Q: The target is a SnoaL-like polyketide cyclase from Terriglobus, possibly a single domain of it, and the binder is a nanobody.

Target sequence: MAQDLRTFTHRWFDDVWNDYKEASLDEMLSRDVVCYDFPDVGKTVGFDDFKKTVEHFHANFSNIHVVVDDVIVEGNRVASRWHVSMTHTGEGLGFSPTGRTIAFNGISWVEIQDGKIMKGWNGFDLTHPISTLKALSTAIAQTH

Starting nanobody: EVQLVESGGGLVQAGGSLRLSCVASGITIGNNPMAWYRQPPGNERDWVATINGGKAFYADSVKGRFTVSRDNAKNTLYLQMNSLEPEDTATYYCWDDINEIWGQGTLVTVSS

Predicted structure:
Amino acid sequence: MAQDLRTFTHRWFDDVWNDYKEASLDEMLSRDVVCYDFPDVGKTVGFDDFKKTVEHFHANFSNIHVVVDDVIVEGNRVASRWHVSMTHTGEGLGFSPTGRTIAFNGISWVEIQDGKIMKGWNGFDLTHPISTLKALSTAIAQTH
Amino acid sequence: EVQLVESGGGLVQAGGSLRLSCVASGITIGNNPMAWYRQPPGNERDWVATINGGKAFYADSVKGRFTVSRDNAKNTLYLQMNSLEPEDTATYYCWDDINEIWGQGTLVTVSS
Repeated sequence: MAQDLRTFTHRWFDDVWNDYKEASLDEMLSRDVVCYDFPDVGKTVGFDDFKKTVEHFHANFSNIHVVVDDVIVEGNRVASRWHVSMTHTGEGLGFSPTGRTIAFNGISWVEIQDGKIMKGWNGFDLTHPISTLKALSTAIAQTH
Repeated sequence: EVQLVESGGGLVQAGGSLRLSCVASGITIGNNPMAWYRQPPGNERDWVATINGGKAFYADSVKGRFTVSRDNAKNTLYLQMNSLEPEDTATYYCWDDINEIWGQGTLVTVSS
């Protein structure tokens, strides 16, 4: 059981964030999922709402690469510690794409039922990485 | 001294092609993250393409038309520009992310 949820957790990051396999999203995420906190997005309610969050990241960042550093399992609850890098290539952040890579660490907490994520919480700082990209976009624009 | 020197710009008709070169001296570019940016006349400098390790990324406006590559034996970054449009008219700049340096730029003018 715990080993199954560790495998599930690695597969979740690989299939949804690293490779974005839409079929895996359908398989691993409940239709009734609630994510209580996702930085810069806040609460998401339901499958489609969370899917829009995933799609937003893939639309604006290329080469998303999450490495799972540790996984702790208690019953049907999983906490994972990870780090990520990704390259800012999209237009949807409110400023021009910079072509620059950002990296940061995070923690995710989820409840899993019937092989699907039902509840999630995420802890990571997206404010500073995005502010850095915005500052770089401005600096690039003003270079003579 | 450490330099990036762009070349290959010029006047070309719409639909034409150019290849830009960025020759590095004083450093070895290796697998450094490197990029091309462009500044249209009277406008801000915008990102065009990035090469990082073995992967290449492109702004939406140039995707499918431009290709970034490098030749480490020549210590040179390239930008192959095909199906050029008047909106591609700009001064093109090379950037090395590790050393945080810009080249001097090379002007590309695309006439209709």

How does the starting design sit?

A: None of these nanobodies has been made or tested, so structures and outcomes alike are predictions. Numbering is sequential along each chain, not by an antibody scheme.

The nanobody leans heavily on its framework. Its W47 lies against the target's T89, P97, T98 and G99, and its Y37 hydrogen-bonds to the target's R100 and T98 backbone. Together with E44, R45 and W102, Y37 also covers the target's I140, A141 and T143. Framework D60 sits near a like charge, the target's E91.

In CDR2, T50 hydrogen-bonds to the target's G99 backbone, K55 meets the target's N63, and F57 rests on the target's S62, N63, T87 and T89. In CDR3, W95 leans on the target's R100, and D97 forms a salt bridge with it.

Q: What does T50S in CDR2 do?

A: It scores far below the starting design. The binder's T50 hydrogen-bonds to the target's G99 backbone, but with serine there is no reliable pose. Serine keeps the hydroxyl and lacks only a methyl group, so threonine's bulk or more restricted shape probably matters here.

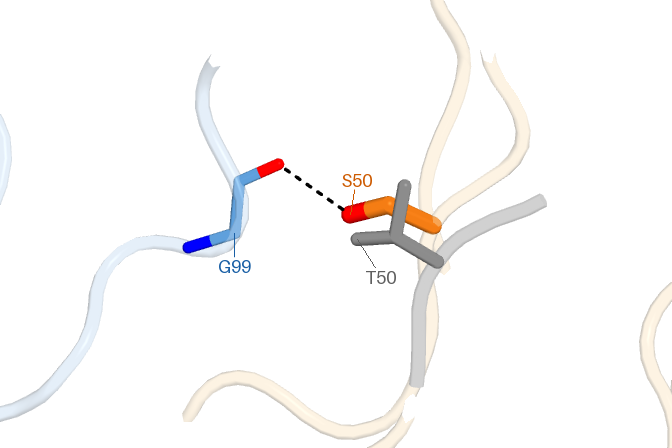
T50S beside the target's G99, with the old side chain in gray, the new one in orange and the target in blue. Dashes in these pictures mark polar contacts in a single prediction; only those that persist from model to model count as bonds in the text.

Q: How about F57H, also in CDR2?

A: Predicted binding is greatly reduced. The binder's phenylalanine spreads over the target's S62, N63, T87 and T89, while the histidine design finds no convincing placement. Those target residues are polar, but they also offer carbon surfaces, which a smaller, more polar ring may cover less well.

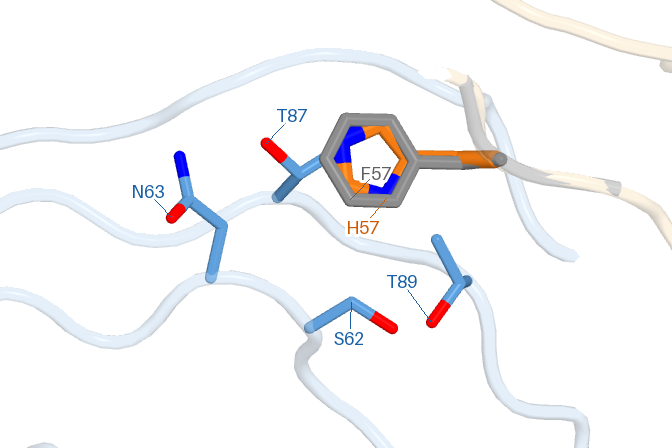
F57H laid onto the earlier design's pose, with the target's S62, N63, T87 and T89.

Q: In CDR3, what happens with D97I?

A: This design is predicted to bind much worse. The binder's aspartate pairs with the target's positively charged R100. Isoleucine offers neither charge nor side-chain hydrogen bonds, and the pose becomes uncertain, plausibly for lack of that salt bridge.

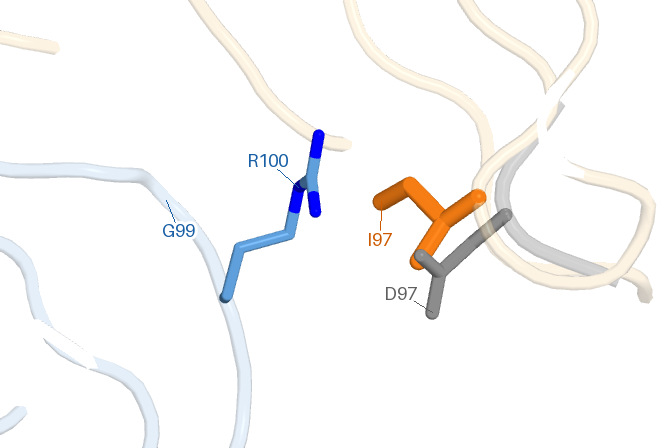
D97I laid onto the earlier design's pose, near the target's G99 and R100.

Q: And D97N?

A: It scores far below the starting design, again without a dependable pose. Asparagine has nearly the size and shape of aspartate and can hydrogen-bond, but it is neutral. That points to the negative charge as what the target's R100 favors.

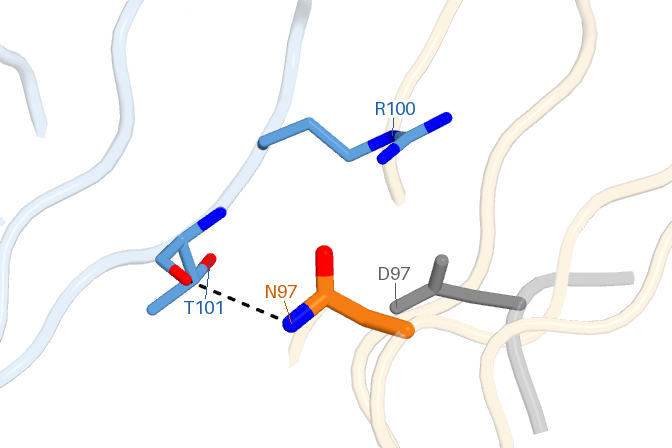
D97N with the target's R100 and T101.

Q: What comes of I29L in CDR1?

A: It is predicted to strengthen binding, and it becomes the best design so far. Neither isoleucine nor leucine steadily touches the target, yet contacts shift elsewhere. The binder's N52 gains a hydrogen bond to the target's T101, and its W102 now reaches the target's I140. Meanwhile, the binder's Y37 and W95 let go of the target's R100, and T50 loses its hydrogen bond to the target's G99. Moving the side chain's branch point may change how CDR1 packs within the nanobody, though that is an inference.

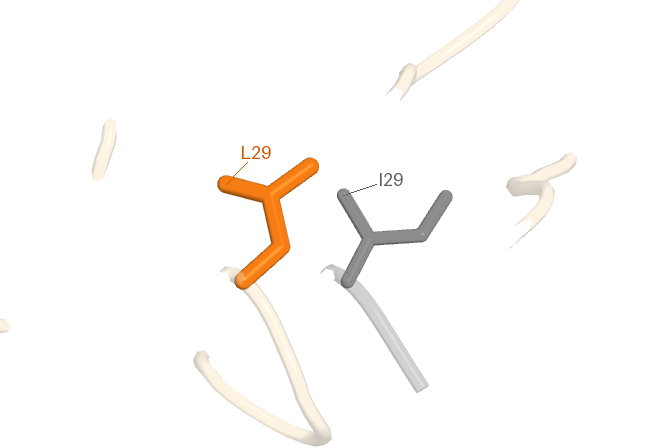
I29L, with no target residue close enough to be drawn.

Q: With L29 carried forward, how does N52D in CDR2 fare?

A: It scores below the best design so far. The binder's asparagine hydrogen-bonds to the target's T101, whereas aspartate only grazes it. An amide can both donate and accept hydrogen bonds, while a carboxylate only accepts and is harder to pull out of water. Either difference could explain the preference.

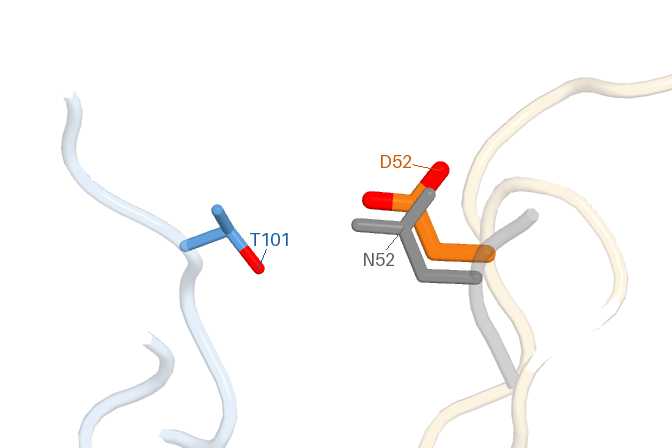
N52D beside the target's T101.

Q: What about I98V in CDR3?

A: Predicted binding is improved, making this the best design so far. Valine keeps isoleucine's branched shape with one carbon fewer. Neither holds a steady contact with the target, so the contacts leave the gain unexplained.

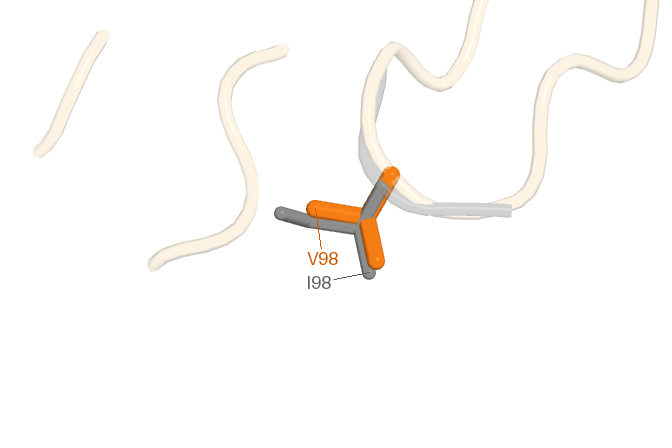
I98V, with no target residue near enough to show.

Q: On the design with L29 and V98, what does K55M in CDR2 do?

A: The swap is predicted to weaken binding sharply. The binder's lysine both lies against the target's N63 and hydrogen-bonds to it, and with methionine no trustworthy pose emerges. Methionine is similarly long and flexible but lacks the charged amino group, so that tip seems to matter.

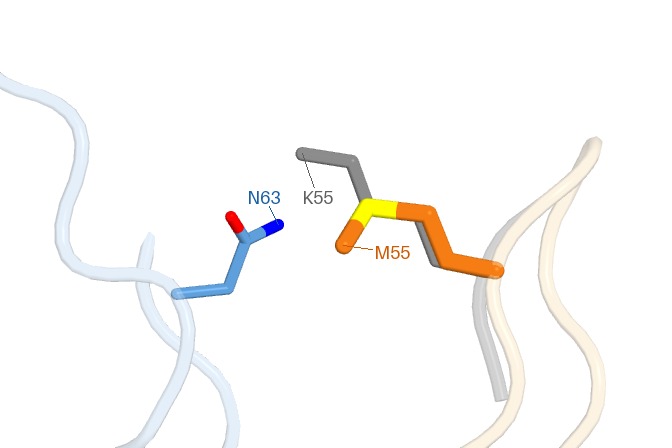
K55M next to the target's N63.

Q: How does F57L compare?

A: It is predicted to bind worse than the best design so far. Leucine still touches the target's S62, N63, T87 and T89, but its neighbors shift. The binder's N52 and K55 lose their hydrogen bonds to the target's T101 and N63, and its T50 trades packing against the target's G99 for a hydrogen bond to that residue's backbone. The flat phenyl ring may help seat the rest of CDR2.

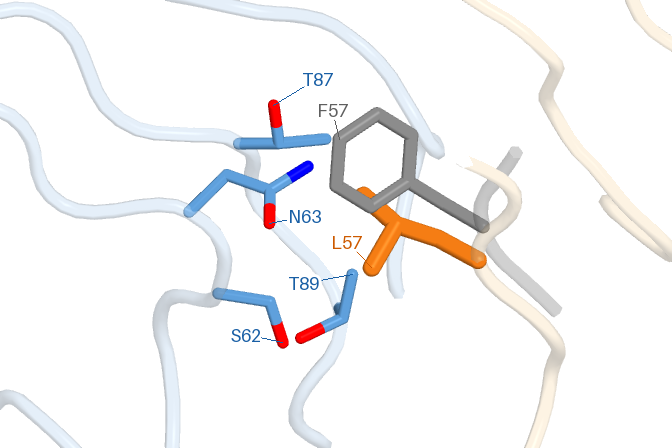
F57L with the target's S62, N63, T87 and T89.

Q: What is the effect of N99R in CDR3?

A: It scores above the best design so far and takes its place. Neither side chain has a lasting contact with the target. Nearby, however, the binder's D97 adds a backbone hydrogen bond to the target's R100, alongside its salt bridge. The arginine may act indirectly, by adjusting the shape of CDR3.

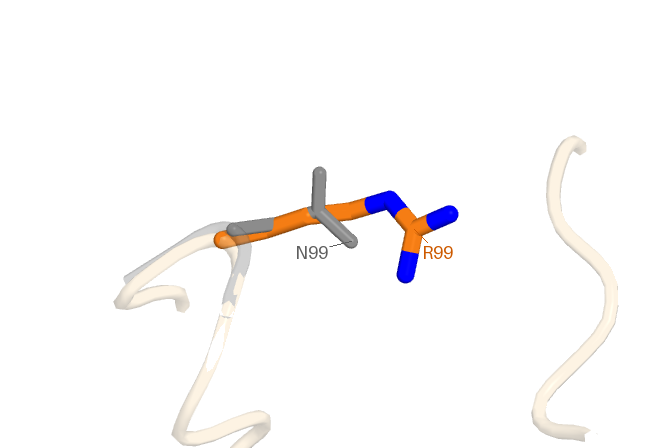
N99R, with no target residue within drawing range.

Q: The nanobody now carries L29, V98 and R99. What if position 29 goes back, with L29I?

A: Predicted binding is reduced by a large margin, so leucine stays. Position 29 still makes no steady target contact, but the binder's D97 loses its backbone hydrogen bond to the target's R100. Leucine is favored in both backgrounds, which suggests that this position helps shape the binding surface from a distance.

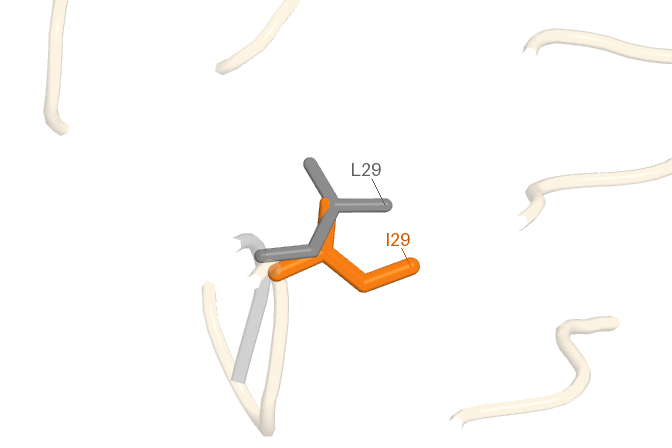
L29I, with no target residue close enough to appear.

Q: How does F57H do in this background?

A: It scores far below the best design so far. This time there is a pose to inspect: histidine touches the target's T87 and T89 but loses S62 and N63. Being aromatic is apparently not enough to cover the patch as phenylalanine does.

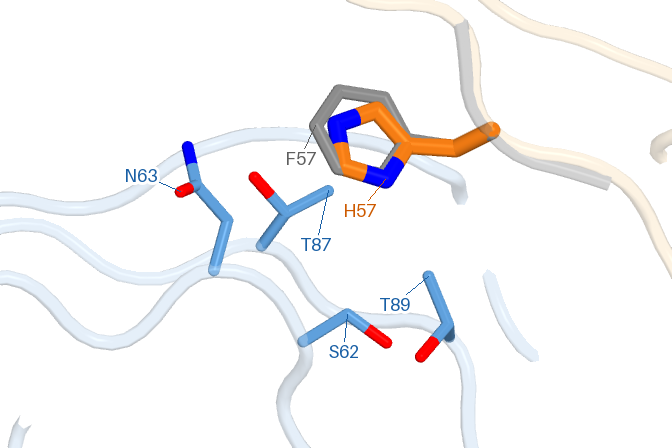
F57H with the target's S62, N63, T87 and T89.

Q: And D97L?

A: The design is predicted to bind worse, and it adopts a different pose. The binder's aspartate holds the target's R100 through a salt bridge and a backbone hydrogen bond. Leucine has neither, and settles against the target's T101 and A103 instead. That new packing does not seem to make up for the lost pairing.

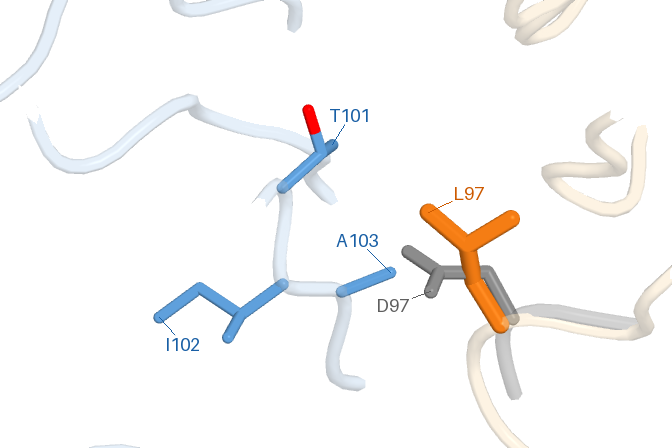
D97L, with the old binder laid onto the new pose, beside the target's T101, I102 and A103.

Q: What about D97K?

A: It is predicted to weaken binding greatly, and no credible pose remains. Lysine puts a positive charge where the binder's aspartate pairs with the target's R100, so attraction probably turns to repulsion. The neutral replacements score below aspartate too, so the missing negative charge may be reason enough.

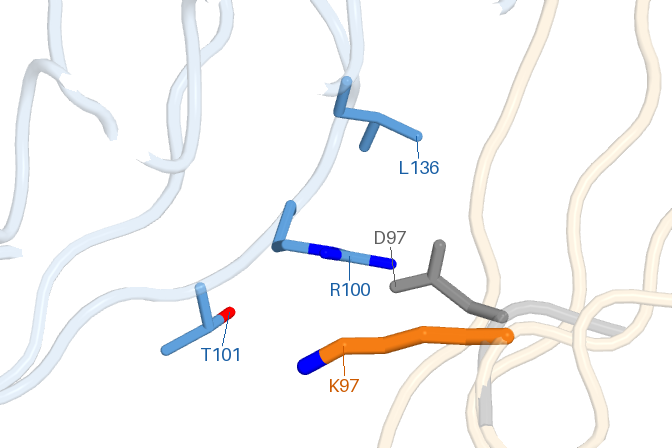
D97K laid onto the earlier design's pose, near the target's R100, T101 and L136.

Q: What happens with F57M?

A: This design scores far below the best design so far. Of the patch that phenylalanine covers, methionine keeps only the target's T87, and the binder's K55 loses its hydrogen bond to the target's N63. A flexible hydrophobic chain appears to be a poor substitute for a broad, rigid ring.

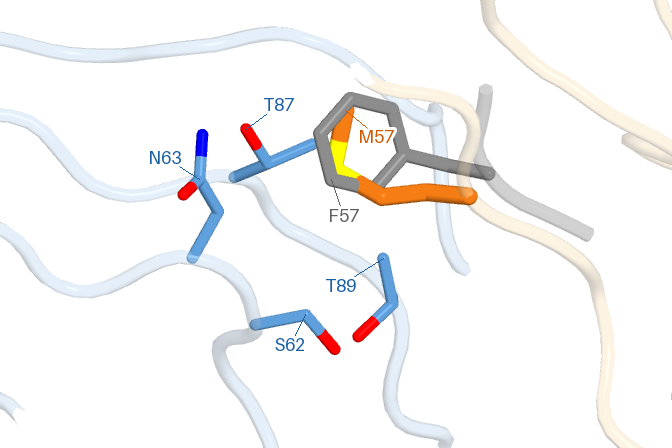
F57M with the target's S62, N63, T87 and T89.

Q: Which design is best overall?

A: The one with I29L, I98V and N99R, which is predicted to bind far better than the start and has a confidently modelled interface. None of the swapped residues steadily touches the target.

Final nanobody: EVQLVESGGGLVQAGGSLRLSCVASGITLGNNPMAWYRQPPGNERDWVATINGGKAFYADSVKGRFTVSRDNAKNTLYLQMNSLEPEDTATYYCWDDVREIWGQGTLVTVSS

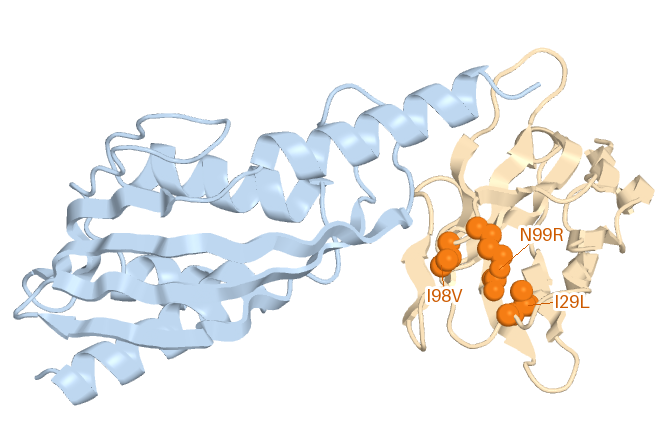
The final complex, with the target in pale blue, the binder in pale orange and the side chains that differ from the start as orange spheres.

Q: What does this target want from a binder?

A: The predictions favor a negative charge facing the target's R100. The binder's D97 supplies it, and in the final design its E100 forms a salt bridge there too. Neutral, hydrophobic and positive replacements at 97 all score below aspartate.

In CDR2, they favor phenylalanine at 57 over the target's S62, N63, T87 and T89, lysine at 55 to hydrogen-bond with the target's N63, a neutral amide at 52 for the target's T101, and threonine at 50 against the target's G99. The swaps to avoid include close look-alikes: histidine, leucine or methionine at 57, methionine at 55, aspartate at 52 and serine at 50.

The framework carries the rest, with W47 on the target's T89 and P97 to G99, Y37 bonded to the target's T98 backbone, and Y37, E44, R45 and W102 over the target's I140, A141 and T143. No swap probes these positions, so their preferences remain open. Away from direct contact, the predictions favor the binder's L29, V98 and R99, perhaps because they help position the residues that do meet the target.